# Reading a minibinder's interface with RimM

Our starting design is a 75-residue minibinder that lays one of its strands alongside a strand of the target, ribosome maturation factor RimM from Microvenator marinus. Structures and outcomes here are all computed, and no verdict on binding has been checked by experiment.

The target sequence: MTSNHRASCCDRNRTSGVFRHRRLSTVNGLIPFGKFGKTHGTQGEVRFWPYNAETEALKKGLVLVLDEIPRDPKGEPLLAQELKVESVRGSDRHFILRLKYVASREDAALLTNLTCSISREVLPKTDPDEWYQSDLIGLPVFTDEAHGREEIGRVAGFIDTPGPFEVMAVEGPRLNGRVLVLWRDEIVKDVNLQTGIVLAEFASWAPEGEELK

The starting binder: EINALYIEVGNEKIVVPKGTKYAVFVKEGDSMTLYVFDENGNKIEEKPVTEEEYEKLKEEYLKQGYTVILIEEEQ

In the binder's second strand, Lys13 and Val15 make backbone hydrogen bonds with the target's Leu180 and Leu182, while Glu12 forms a salt bridge with Arg178. The first strand rests against the target's Phe202, and the sixth reaches Thr161, Pro162 and Phe165. Throughout, substitutions are in the binder, and residues numbered above 75 belong to RimM. Each design is built on the running best and compared with it.

## The first strand and the Arg184 loop

We begin with P17D, which leaves the ranking essentially unchanged, so the starting design stays. Pro17, in the second strand, touches Leu182, Arg184, Glu186 and Ile187. Aspartate gains a salt bridge to Arg184 but leaves Leu182 and sits near the negative Glu186. These effects may cancel.

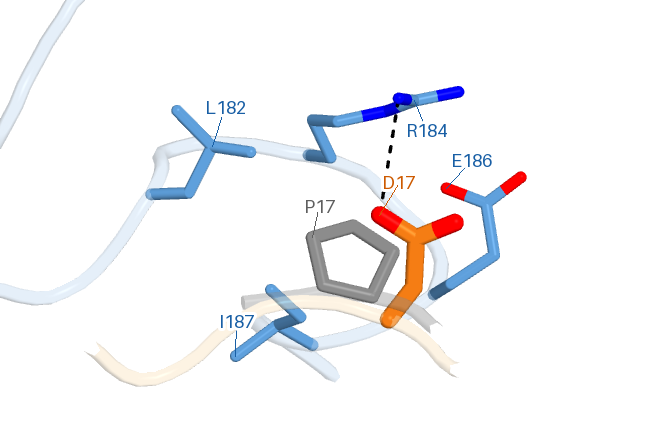
P17D beside the target's Leu182, Arg184, Glu186 and Ile187, with the old side chain gray, the new one orange and target residues blue. The close-ups each come from a single predicted structure, whose polar contacts are dashed; only those that persist from model to model count as bonds in the text.

With E1S and Y6L, the design ranks far higher and becomes the running best. The pose shifts. Leu6 keeps tyrosine's contact with Phe202, gives up Ser204 and adds a backbone hydrogen bond to Ala203, while position 1 loses a faint touch on Glu201. The smaller leucine may let the first strand settle closer, though neither substitution is tested alone.

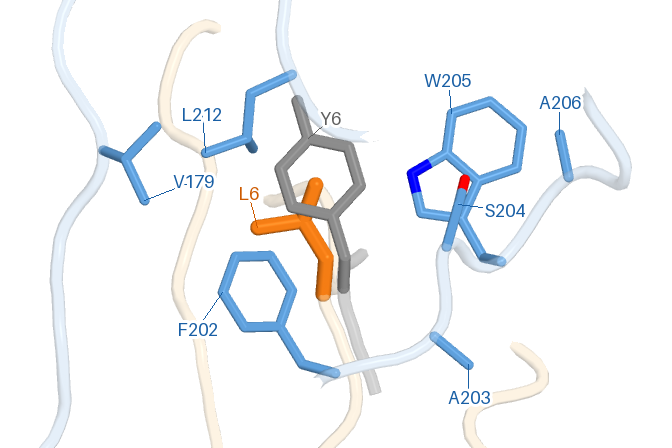
Y6L with the target's Phe202, Ala203, Ser204 and Trp205.

T20E is predicted to improve binding, and we carry it forward. Thr20, in a loop, has no lasting contact with the target, whereas glutamate forms a salt bridge with Arg184. Glu186 is nearby again, but this time the bridge costs no existing contact, which may explain the gain.

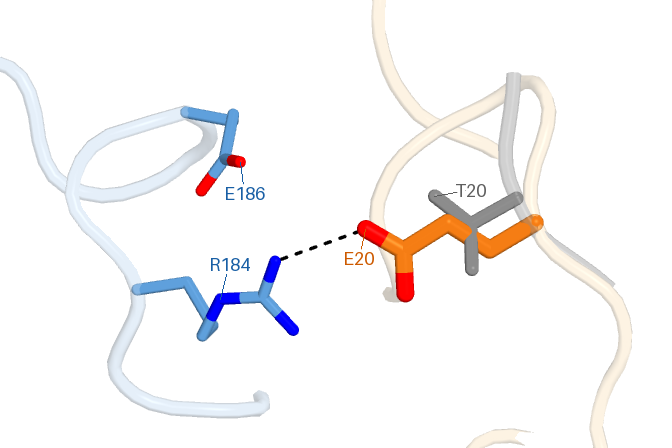
T20E near the target's Arg184 and Glu186.

A4L makes no real difference to the ranking and is set aside. Ala4, in the first strand, touches Phe202 and bonds to the backbone of Ala203. Leucine instead reaches Glu186, Ile187, Ala200, Glu201 and Trp205. As the pose shifts, the binder's Ile2 and Leu6 also leave Phe202, so one set of contacts seems to be traded for another.

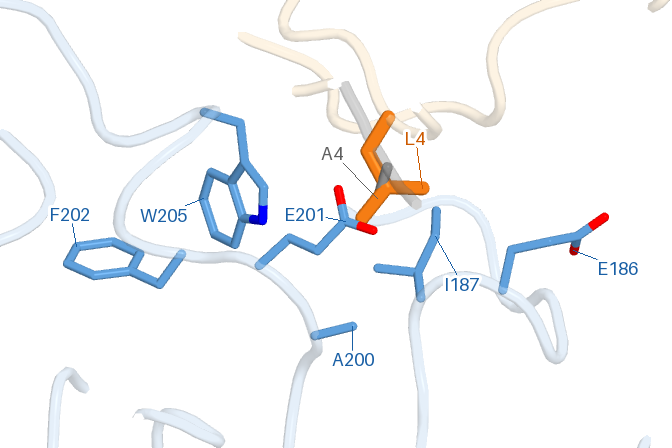
A4L among the target's Ile187, Ala200, Phe202 and Trp205.

Now A4L returns with K56R, K58P and T67I. This design ranks higher and becomes the running best. Leu4 makes the same trade. In the sixth strand, Ile67 keeps threonine's contact with Phe165 and adds Leu182, a good match for a nonpolar side chain. In the helix, Arg56 stays clear of the target and Pro58 only grazes Pro162. Lys13 also gains contacts with Leu175 and Val179. Since A4L alone is neutral, the gain presumably needs one or more of its companions.

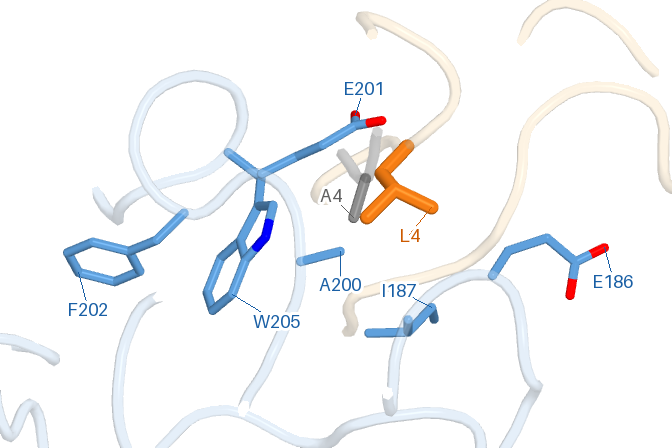
A4L in this combination, with the target's Glu186, Ile187, Glu201 and Trp205.

## Along the paired strand

L6P with V15L is much less likely to bind, by the model. Pro6 keeps Trp205 but loses Pro207, and proline lacks the backbone NH that a strand normally uses. Leu15 preserves the strand pairing while exchanging Ile187 for Val179, Val181 and Phe202. Lys13 loses its hydrogen bonds to the Leu175 and Asn176 backbone, which may be part of the cost.

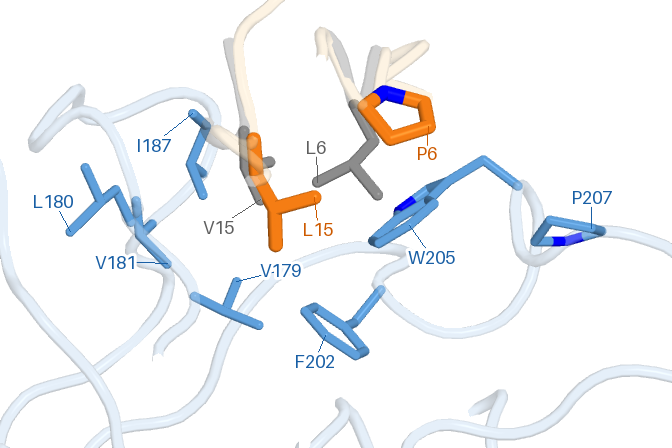
V15L and L6P with the target's Val181, Ile187, Phe202 and Trp205.

The combination L6M, I14V, L62F and E74H ranks lower. Met6 leaves Trp205 and Pro207, and in the shifted pose Leu4 also loses Trp205. Val14 still meets Leu180, Phe62 picks up Pro164, and position 74 stays out of contact. Weaker packing around the tryptophan is a plausible cause.

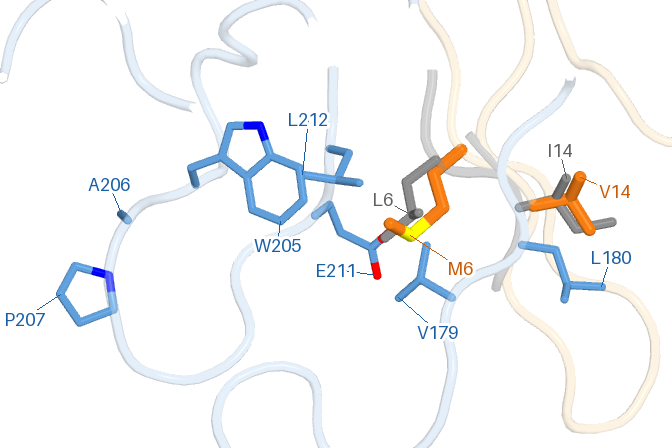
L6M and I14V near the target's Leu180, Trp205 and Pro207.

Together, K13R and L70F are predicted to impair binding. Arg13 keeps lysine's hydrogen bonds and adds one to the Arg178 backbone, but loses Val179. Phe70 still touches Pro162, yet both it and the binder's Val68 lose their backbone hydrogen bonds to Thr161. The added bond apparently cannot offset these losses.

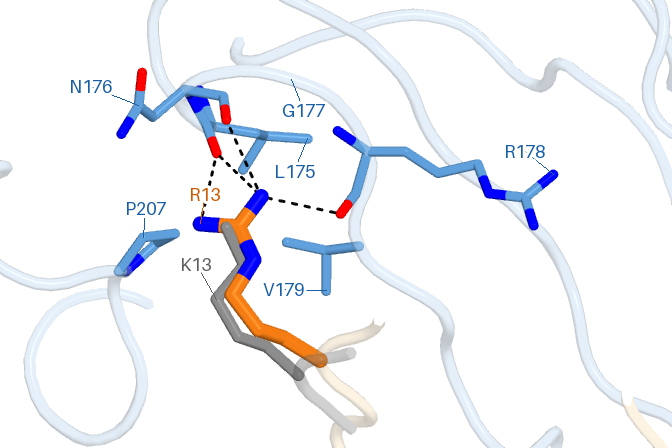
K13R beside the target's Leu175, Asn176, Arg178 and Val179.

L5V plus P17S ranks far lower. Position 5 gives up only a slight touch on Trp205, but Ser17 scarcely reaches Arg184, Glu186 and Ile187, where proline sits snugly. The pose moves, separating Val15 from Ile187 and Leu4 from Trp205. Serine may offer neither proline's packing nor aspartate's compensating charge.

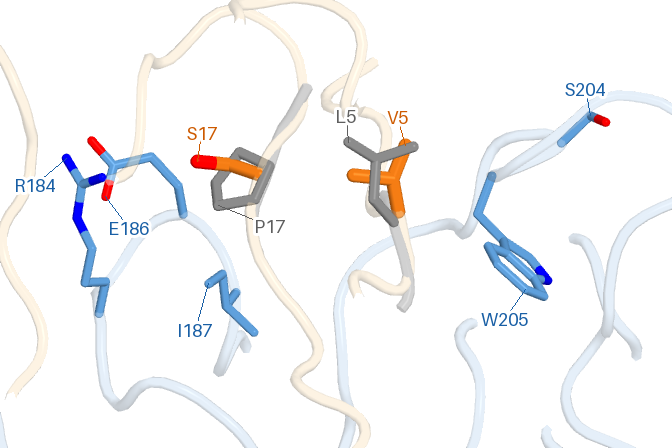
P17S and L5V with the target's Arg184, Ile187 and Trp205, the old binder overlaid on the new pose.

I14T, on its own, is predicted to impair binding severely. Threonine still touches Leu180, but puts a hydroxyl where isoleucine offers a larger, wholly nonpolar surface. Next door, Lys13 loses its bonds to Leu175 and Asn176, and Leu4 leaves Ala200. Hydrophobic packing here probably steadies the neighbouring contacts.

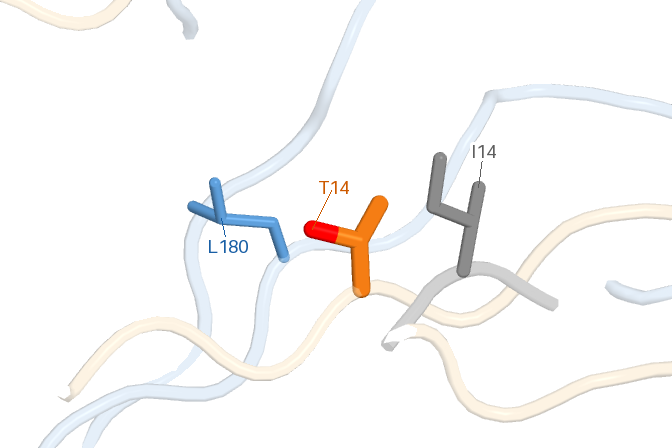
I14T against the target's Leu180.

## The sixth strand and the Thr161 loop

The design with L70Y and E74K ranks lower. Tyr70 spreads over Thr161, Pro162 and Gly163, but lacks leucine's backbone bond to Thr161. Val68 loses its hold on that loop, and Ile67 leaves Leu182. Position 74 touches nothing before or after, so the bulky ring may be displacing the strand.

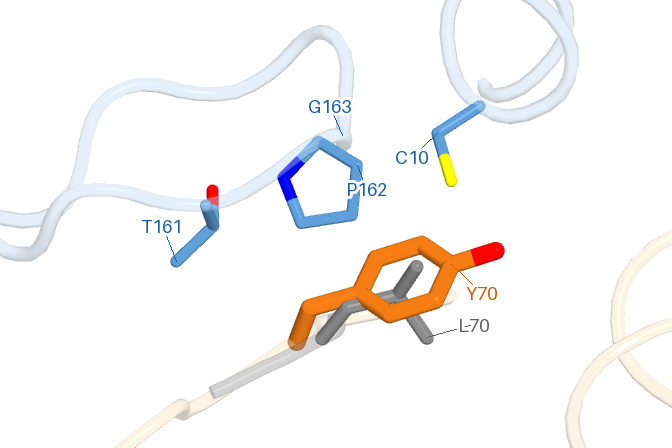
L70Y by the target's Thr161, Pro162 and Gly163, the old binder overlaid on the new pose.

I2V, Y22W, L62F and V68I make the binder less likely to bind, by the model. Trp22 firms up a contact with Leu182, Val2 remains marginal, and Phe62 stays off the target. Ile68 loses valine's contacts with Thr161 and Pro162. The pose shifts and Val15 no longer bonds to Leu182, so fraying of the strand pair may contribute.

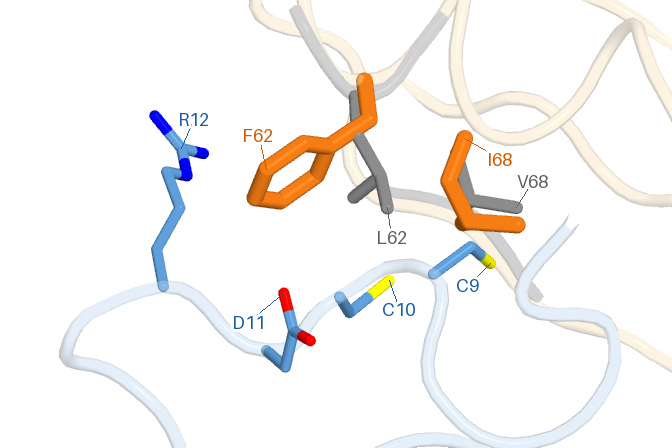
V68I and L62F with the target's Cys9, Cys10, Asp11 and Arg12, the old binder overlaid on the new pose.

For I14F, L62P, I67W and L70Y, the ranking falls steeply. Phe14 extends beyond Leu180 to Val167, Val181 and Leu182, and Tyr70 keeps its Thr161 bond this time. However, Trp67 loses Leu182, Pro62 makes no contact, and Val68 leaves the Thr161 loop as the pose shifts. Crowding by the rings, or proline disturbing the binder's helix, could be responsible.

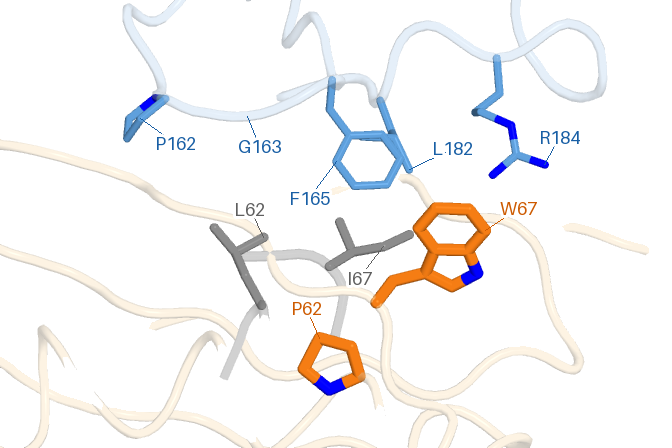
I67W and L62P near the target's Pro162, Phe165 and Leu182.

## The polar edges and the Trp205 patch

L6T, K13W, E72Y and E74G together rank far lower. Trp13 keeps the backbone pairing with Leu180, but loses Val179 and the bonds to Leu175 and Asn176, for which lysine's long, amine-tipped chain seems better suited. Thr6 swaps packing against Trp205 for a hydrogen bond to its backbone. Positions 72 and 74 remain out of contact.

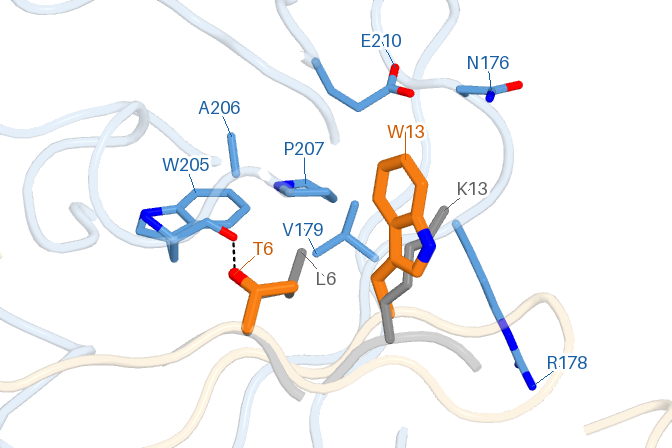
K13W and L6T with the target's Asn176, Val179, Trp205 and Pro207.

Pairing E20H with I67L is predicted to impair binding. His20 only brushes Arg184, so the salt bridge is gone. Leu67 keeps Phe165 but loses Leu182, although the binder's Ile69 now touches both. The result fits the earlier benefit of glutamate, but either substitution could contribute.

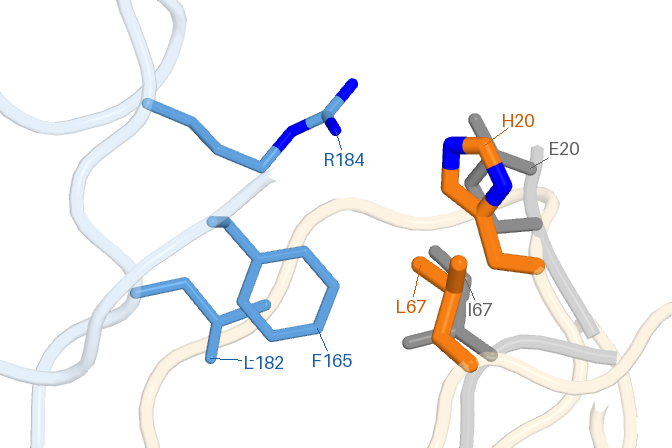
I67L and E20H with the target's Phe165, Leu182 and Arg184.

With L4P, L6Y, V15Y and E20T, the model finds binding much less likely. Tyr15 adds hydrogen bonds to the backbone from Ala200 to Phe202, but Pro4 retains only Ile187 and Glu201, Tyr6 loses Pro207, and Thr20 drops the salt bridge. The shifted pose also frees Lys13 from Leu175 and Asn176. These scattered losses probably outweigh the new bonds.

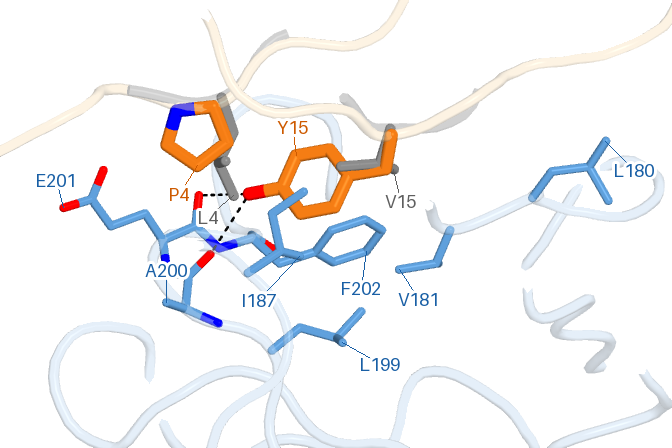
V15Y and L4P among the target's Val181, Ile187, Glu201 and Phe202.

L6F, E20S, L70I and E74R also rank far lower. Phe6 moves from Trp205 and Pro207 to Val179, Ser20 no longer reaches Arg184, and Ile70 keeps Pro162 without the Thr161 bond. Arg74 makes no contact. A new salt bridge from the binder's Glu73 to Arg178 apparently cannot compensate.

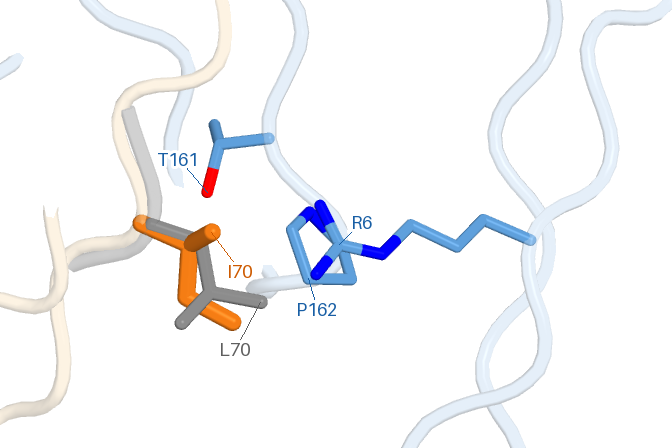
L70I by the target's Thr161 and Pro162, the old binder overlaid on the new pose.

## What RimM asks of a binder

The best design overall carries E1S, A4L, Y6L, T20E, K56R, K58P and T67I. It ranks far higher than the start, and its predicted interface is confident.

Its sequence: SINLLLIEVGNEKIVVPKGEKYAVFVKEGDSMTLYVFDENGNKIEEKPVTEEEYERLPEEYLKQGYIVILIEEEQ

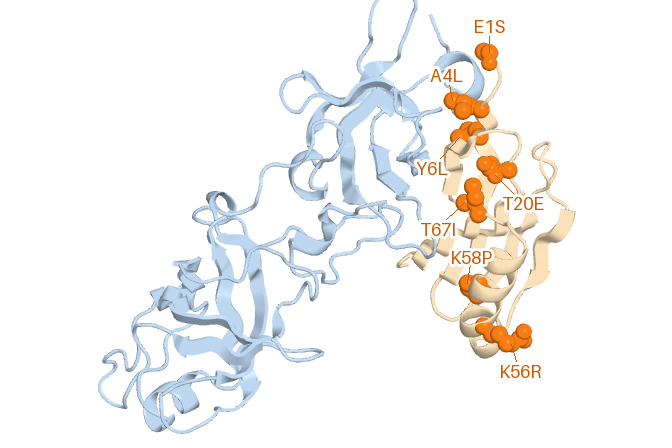
The whole final complex, with the target pale blue, the binder pale orange and the side chains that differ from the start as orange spheres.

The predictions favor a binder strand paired with the target's Leu180 and Leu182, with lysine at 13 bonding to the Leu175 and Asn176 backbone, nonpolar isoleucine at 14, and compact valine and proline at 15 and 17. Glutamates at binder positions 12 and 20 meet Arg178 and Arg184. Leucines at 4 and 6 cover the patch around Trp205, while Ile67 spans Phe165 and Leu182, and Val68 and Leu70 hold the Thr161 loop.

The single substitutions give the firmest advice: keep the acid at 20 and avoid polar threonine at 14. More tentatively, since these changes come in groups, the predictions disfavor prolines in the first strand and aromatic rings in place of the aliphatic interface residues. Extra contacts tend not to help when established hydrogen bonds are lost along the way.